# Mutating a minibinder against a Nocardiopsaceae protein

The target was a putative restriction endonuclease domain-containing protein from Nocardiopsaceae.

Target sequence: MSTPVSAAEHDLAALADHLDPPEGYRVEIIAANLVVSPTPVGPRIKIASRLQYALRDVLTPDLEIAQTATLVIPHTGERYVPDLVVLPETLLDEHIWKFPATQALLAVEITSPGNAETDRVKKPRGYALGEVPAYLLIDTEHGRWTLFEEPERGVYQRQTQVNTGAKLLLPHPFTGPVDTARIV

Starting binder sequence: GRREEEERRRALREARARVEPIAEDIRTRFADDGLEVRIIPTAPDPTPETLSIIVRPTPEALARAAR

Predicted structure:
Amino acid sequence: MSTPVSAAEHDLAALADHLDPPEGYRVEIIAANLVVSPTPVGPRIKIASRLQYALRDVLTPDLEIAQTATLVIPHTGERYVPDLVVLPETLLDEHIWKFPATQALLAVEITSPGNAETDRVKKPRGYALGEVPAYLLIDTEHGRWTLFEEPERGVYQRQTQVNTGAKLLLPHPFTGPVDTARIV
Amino acid sequence: GRREEEERRRALREARARVEPIAEDIRTRFADDGLEVRIIPTAPDPTPETLSIIVRPTPEALARAAR
């Protein structure tokens, strides 16, 4: 008999596709749970907006920044809605809303009290299984940025932490660091 | 302070009041699908941003699928 991982066979993916989230809520699939949670509010939106401008200065023309995109993690069928994601720009010409996590170059999550455990623990594993080369966690509670890199079999092999205010070096294909001083 | 704590508690009550009918609607719509629906604060110090609806297969449904 297959494992409980086949909980997608209990139609969590189908439920997510058929569920109209209530106004002001978004849907993720995290582990074996469909999670309906509030969309980000103003302070988190402001951080995302500021980061988007900073990232634009270090992108190559073939890449684009998206907000509200859903990433699908292969193998698990998990679905995450990162605060920001960097994707090939031509992929954003497609009329789709679910994107393979394997196409993402960077996923960014900004903590709030309600999602901190998920962002610190569950999502690094999921993004690494999706082979996302870089996962950036902006931990507002601790004033700390963690860059996870080098995914291998569901585990990021490298973590770089800086305090807010420092410059954070991003990997290829980004062309320079991000100055974290004006973002949080 | 005490004022901030009282405001936070009121905001949480209001958020729960908004979420409860949604969770109940999900329960009603999918009553026969072997799903359980819970409203869970996802942090020890709950705020409106921590209040989520969790939908997952019941233990009975998981056991049936595993056979």

All structures and binding effects described here were predicted by computation, and none was measured in a laboratory.

## Step 1: Ala65Ser

Ala65, in the binder's second helix, had no lasting contact with the target. Mutating it to serine left the modelled interface essentially unchanged, and the starting design remained the current lead. The serine only grazed target His10, probably too lightly to matter.

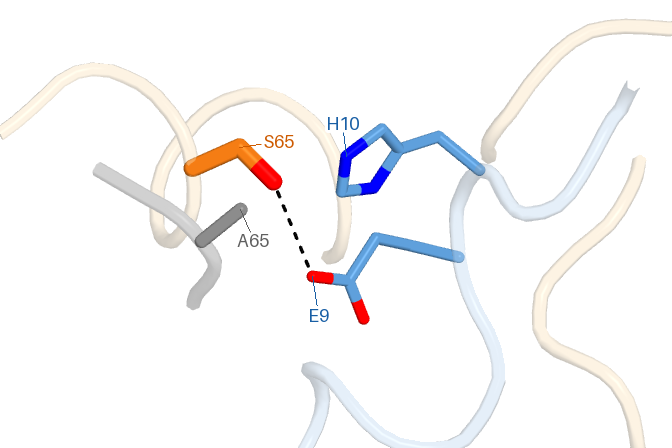
Ala65Ser beside target Glu9 and His10, with the old binder overlaid on the new pose, the old side chain in gray, the new one in orange and target residues in blue. In every panel, a dashed line is a polar contact in that particular model; only those that persist from model to model count as bonds in the text.

## Step 2: Thr42Asp, Glu49Leu and Arg67Lys

Three binder loop residues changed together. Thr42 had rested against target Gly114 and hydrogen-bonded to its backbone, Glu49 had touched target Val41, and Arg67 had no regular partner.

The modelled interaction was about as strong as before, and the mutations were not kept. None of the new residues held a contact with the target, which suggested that the lost loop contacts had contributed little in this design.

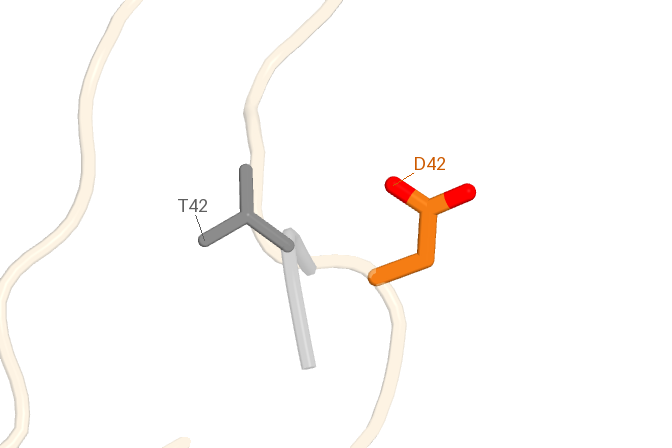
Thr42Asp, with the old binder overlaid on the new pose and no target residue near enough to be drawn.

## Step 3: Ile53Gln

Ile53, in the binder's second strand, lay against target Val36 and shared a backbone hydrogen bond with it. With glutamine here, the modelled interface deteriorated, and the current lead stood.

The variant could not be placed reliably on the target, so its contacts were unknown. Glutamine can form the same backbone bond, so the likelier problem was a polar amide beside a hydrophobic valine.

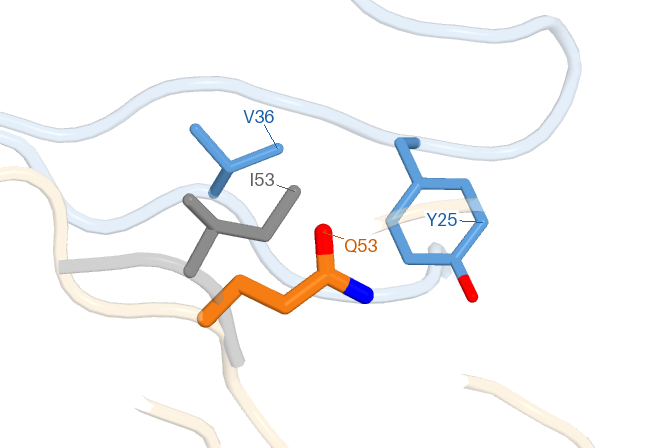
Ile53Gln with target Tyr25 and Val36.

## Step 4: Ala65Leu, Ala66Trp and Arg67Ile

Larger hydrophobic residues replaced two alanines in the binder's second helix, and isoleucine replaced the terminal arginine. None of the old residues had engaged the target consistently. The modelled interaction showed no clear change, and the set was dropped.

Leu65 now met target Pro4 and Trp66 met target Thr3 and Val5, while Ile67 stayed free. These partners lay at the target's N-terminus, which may have been too mobile to reward extra packing.

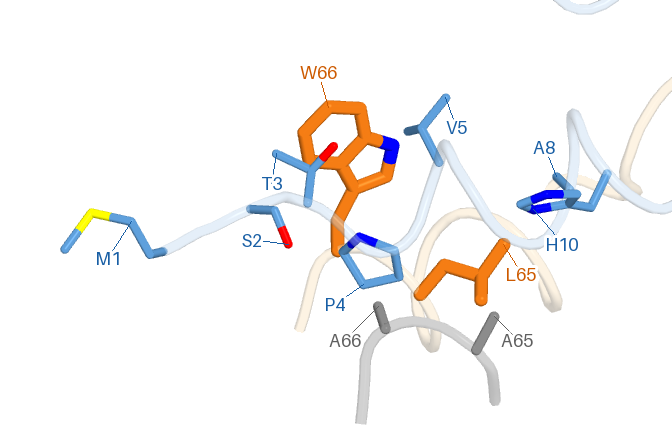
Ala65Leu and Ala66Trp near the target's N-terminal residues, including Thr3, Pro4 and Val5.

## Step 5: Ser52Arg

Ser52, in the binder's second strand, touched target Ser37. When it became arginine, the modelled interaction got stronger, and this variant became the current lead.

Arg52 kept the Ser37 contact, extended over target Val35, Pro38 and Gly114, and hydrogen-bonded to the Gly114 backbone. Binder Glu49 lost its contact with target Val41. Arginine probably helped because its long stem could lie along the target strand while its guanidinium group reached a neighbouring loop.

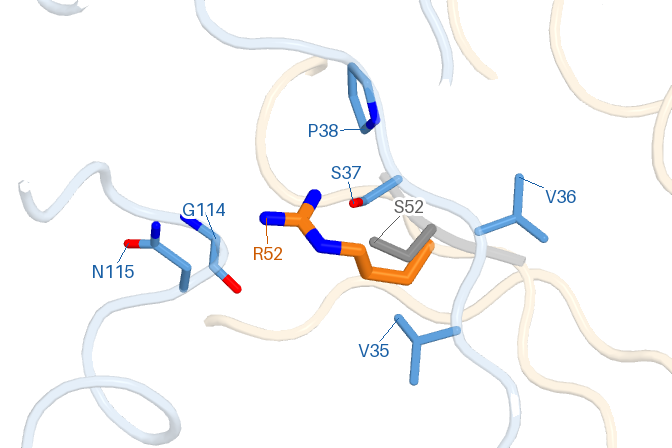
Ser52Arg with target Val35 to Pro38, Gly114 and Asn115.

## Step 6: Val19Met

In the binder's first helix, Val19 sat against target Tyr25. Methionine improved the modelled interface and was carried forward with Arg52.

Met19 had the same partner, but its longer, flexible side chain may have fitted the aromatic ring more closely. Elsewhere, binder Ala43 gained a contact with target Pro113 and binder Glu49 returned to target Val41, so the benefit need not have been entirely local.

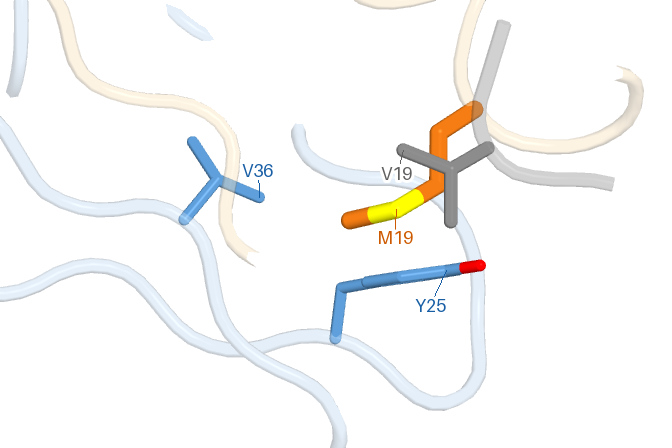
Val19Met with target Tyr25 and Val36.

## Step 7: Ile26Leu, Asp33Ala and Arg52Ala

Ile26, in the binder's first helix, touched target Leu19, and the binder loop residue Asp33 had no stable partner. Arg52 spanned the target strand and the Gly114 loop. The modelled interaction became much weaker with these mutations, and all were discarded.

Ala52 retained only target Ser37. Leu26 merely brushed target Leu19 and Val36, as Ala33 did target Ala8. Binder Thr42 also lost its hydrogen bond, and binder Ala43 and Glu49 lost their contacts. Removing arginine was a plausible main cause, but its effect could not be separated from the others.

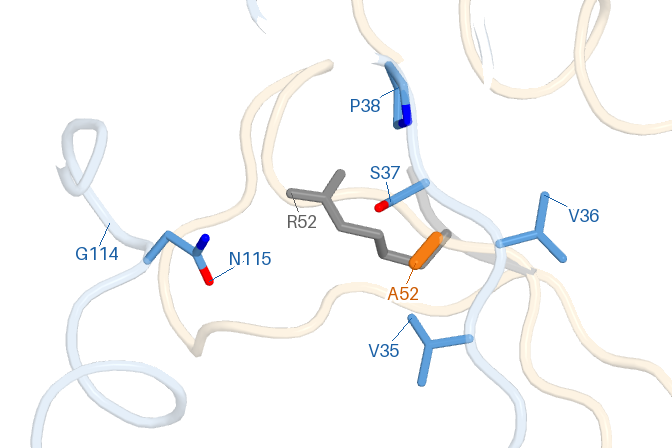
Arg52Ala with target Val35 to Pro38, Gly114 and Asn115.

## Step 8: Ile53Val, Pro57Phe and Ala63Arg

In the binder's second strand, Ile53 paired with target Val36 and Pro57 scarcely reached target Ala32. Ala63, in its second helix, made no persistent contact. Together the mutations improved the modelled interface, and all three entered the current lead.

Val53 preserved both the packing and the backbone bond with target Val36, while Arg63 found no partner. Phe57 settled against target Asp11 and Leu12. This new packing on a target helix offered the most visible explanation, although no mutation was tested alone in this step.

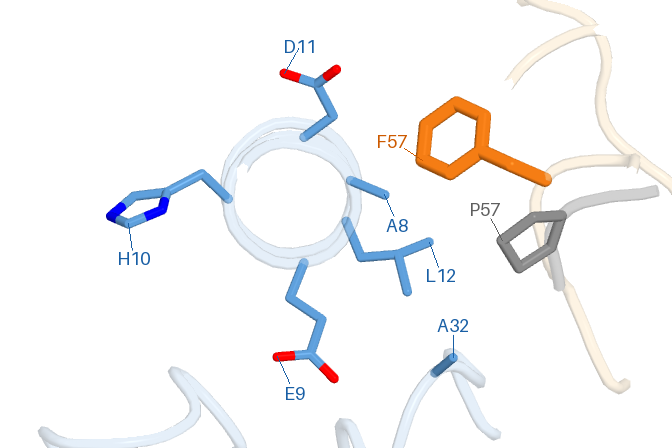
Pro57Phe with target Ala8 to Leu12 and Ala32.

## Step 9: Arg52Leu

In the current lead, Arg52 touched target Val35, Ser37 and Gly114 and bonded to the Gly114 backbone. Leucine made the modelled interface deteriorate sharply, so arginine stayed.

Leu52 still covered target Val35 and Ser37 but did not reach Gly114. Binder Ala43 and Thr50 both lost target Pro113, although binder Met19 gained target Pro38. This single mutation suggested that hydrophobic packing on the strand could not replace arginine's reach and hydrogen bonding.

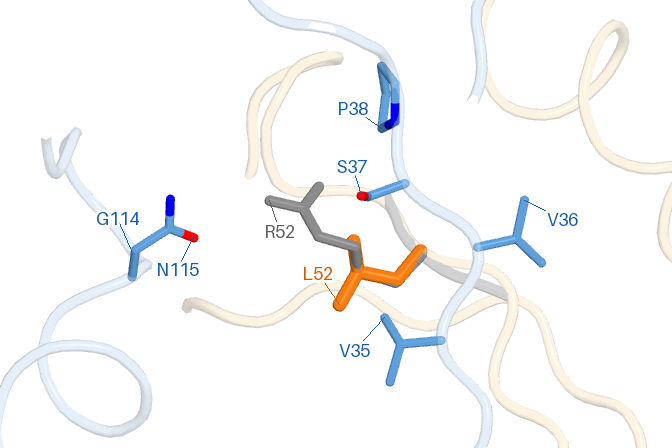
Arg52Leu with target Val35 to Pro38, Gly114 and Asn115.

## Step 10: Phe57Lys

Binder Phe57 lay against target Asp11 and Leu12. With lysine in its place, the modelled interaction held roughly level, and phenylalanine was retained.

Lys57 touched target Ala8 and formed a salt bridge with target Asp11. The charge pair apparently made up for the lost aromatic packing, as might be expected on a surface with both acidic and hydrophobic groups.

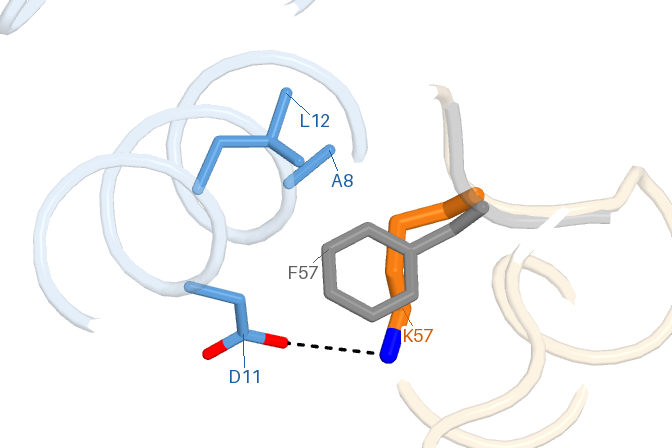
Phe57Lys with target Ala8, Asp11 and Leu12.

## Step 11: Leu35Lys, Thr42Ser and Val53Ile

Leu35, in the binder's first strand, contacted target Leu15. Thr42 bonded to the backbone of target Gly114, and Val53 paired with target Val36. The combination weakened the modelled interaction and was set aside.

Ser42 and Ile53 preserved their predecessors' contacts, but Lys35 no longer held target Leu15. Binder Ala43 also lost target Pro113, while binder Met19 gained target Pro38. Losing the leucine pairing was a reasonable explanation, though the other mutations could have contributed.

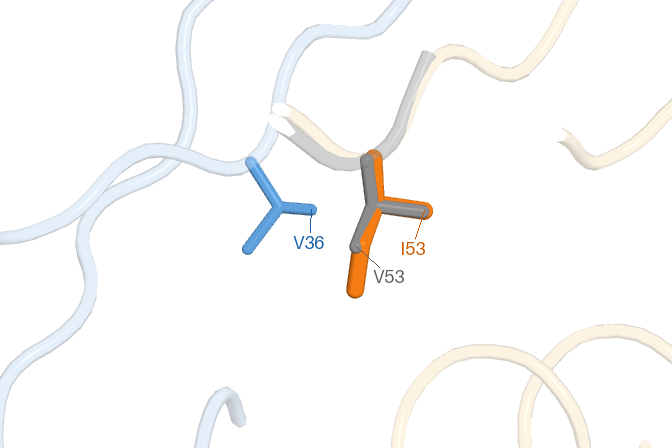
Val53Ile with target Val36.

## Step 12: Met19Ser

Binder Met19, which leaned on target Tyr25, was shortened to serine. The modelled interface deteriorated, and methionine was kept.

Ser19 made only a glancing contact with the tyrosine. Binder Arg52 switched its hydrogen bond from target Gly114 to Asn115, and binder Ala43 and Thr50 lost target Pro113. Since methionine had outperformed both valine and serine, the position seemed to favor a long nonpolar side chain.

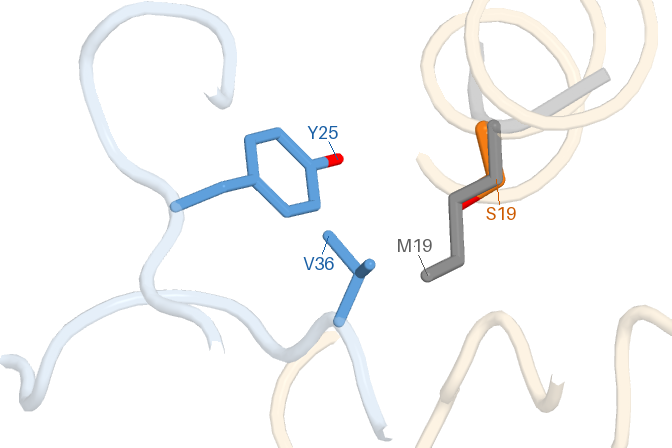
Met19Ser with target Tyr25 and Val36.

## Step 13: Thr50Tyr

The binder loop residue Thr50 nestled against target Pro113 and Gly114. Tyrosine gave a weaker modelled interaction, leaving the current lead in place.

Tyr50 contacted target Ser112 instead. Binder Ala43 moved from target Pro113 to Gly114, and binder Thr42 and Arg52 both lost their bonds to the Gly114 backbone. The bulky ring probably disturbed the close fit around this target loop.

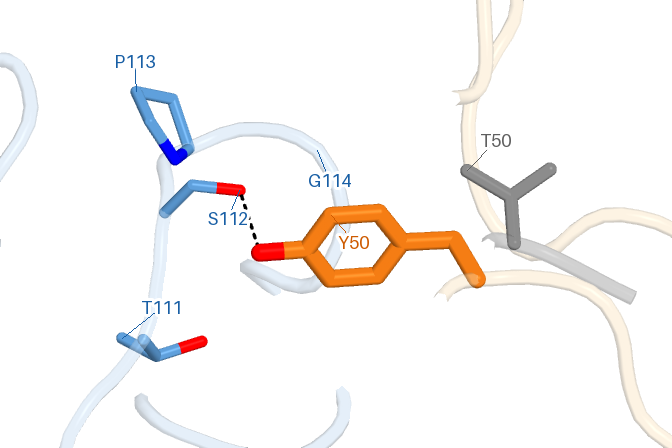
Thr50Tyr with target Thr111, Ser112, Pro113 and Gly114.

## Step 14: Arg52Ser, Ile54Thr and Phe57Pro

All three mutations fell in the binder's second strand. Arg52 had linked target Val35 and Ser37 with Gly114, Ile54 had covered target Asn33 and Val35, and Phe57 had met target Asp11 and Leu12. A large deterioration of the modelled interface followed, and none was adopted.

The binder shifted on the target. Ser52 kept only target Ser37, Thr54 kept only target Asn33, and Pro57 skimmed target Leu12 and Ala32. Binder Thr42, Ala43 and Thr50 lost contacts with the target's Gly114 loop, although binder Met19 gained target Pro38. Trimming several side chains probably removed support along the strand, but their individual shares were unresolved.

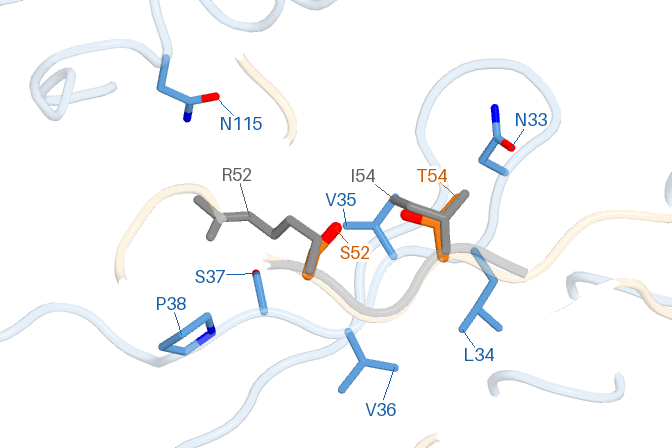
Arg52Ser and Ile54Thr with target Asn33 to Pro38 and Asn115.

## Step 15: Met19Val, Thr42Ser and Arg52Lys

Binder Met19 touched target Tyr25, while Thr42 and Arg52 both bonded to target Gly114, with the arginine also lying across target Val35 and Ser37. The modelled interaction got weaker after these mutations, and the current lead was unchanged.

Val19 still met the tyrosine, and Ser42 both touched and bonded to target Gly114. Lys52 bonded to target Gly114 and Asn115 but packed only against Ser37. Reduced packing at position 52 may have outweighed the added bond, although step 6 suggested that valine at position 19 could itself explain a decline.

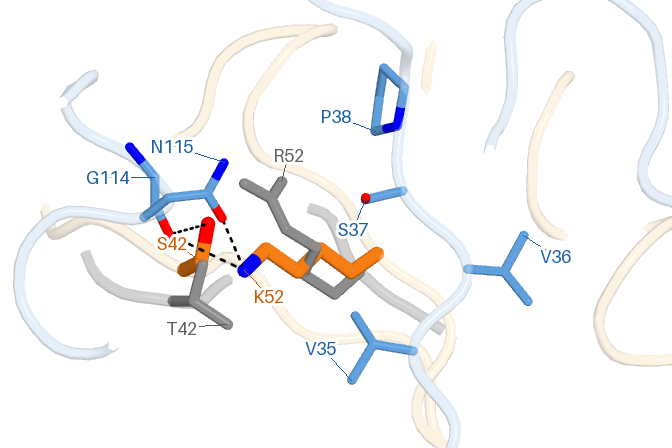
Arg52Lys and Thr42Ser with target Val35 to Pro38, Gly114 and Asn115.

## Step 16: Val53Glu

Binder Val53 sat against target Val36, with their backbones hydrogen-bonded. Glutamate made the modelled interaction far weaker and was rejected.

No dependable bound arrangement emerged, so the new contacts could not be read. As with glutamine, a polar group probably suited this hydrophobic site poorly, and burying a charge would be costlier still.

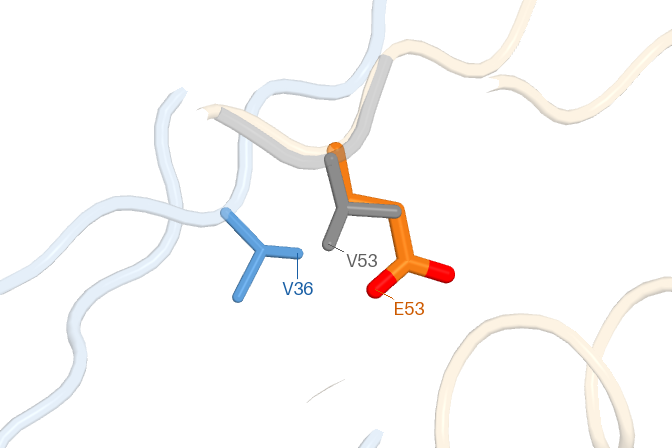
Val53Glu with target Val36.

## What this target wants from a binder

The best design was the lead from step 8, which carried Val19Met, Ser52Arg, Ile53Val, Pro57Phe and Ala63Arg. Its modelled interaction was much stronger than that of the starting design, and its interface was predicted with confidence.

Final binder sequence: GRREEEERRRALREARARMEPIAEDIRTRFADDGLEVRIIPTAPDPTPETLRVIVRFTPEALRRAAR

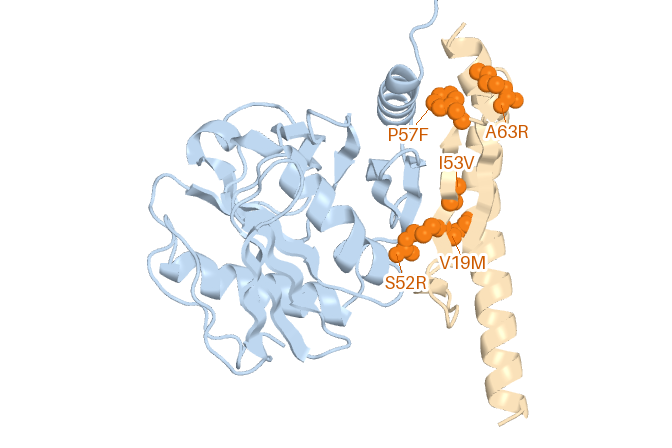
The final complex, with the target in pale blue, the binder in pale orange and the side chains that differ from the start as orange spheres.

The predictions favored a binder strand paired with the target's, with binder Val53 and Val55 making backbone bonds to target Val36 and Leu34, and binder Ile54 covering target Asn33 and Val35. Position 53 suited a branched hydrophobic residue, either valine or isoleucine. Position 52 did best with arginine, which combined strand packing with a bond to target Gly114. Position 57 accepted either phenylalanine or lysine beside target Asp11.

Around this strand, the favored design placed nonpolar side chains on the target. Methionine was the best residue tried at position 19, against target Tyr25. Binder Ile22, Ile26, Phe30 and Leu35 covered a surface including target Leu15, Leu19 and Pro22, though none was varied alone. At binder position 50, compact threonine was preferred to tyrosine.

The predictions argued against polar or charged residues at binder position 53, shorter side chains at 19 or 52, a bulky ring at 50 and, less certainly, a charge at 35. Extra hydrophobic bulk at the binder's C-terminus brought no predicted benefit.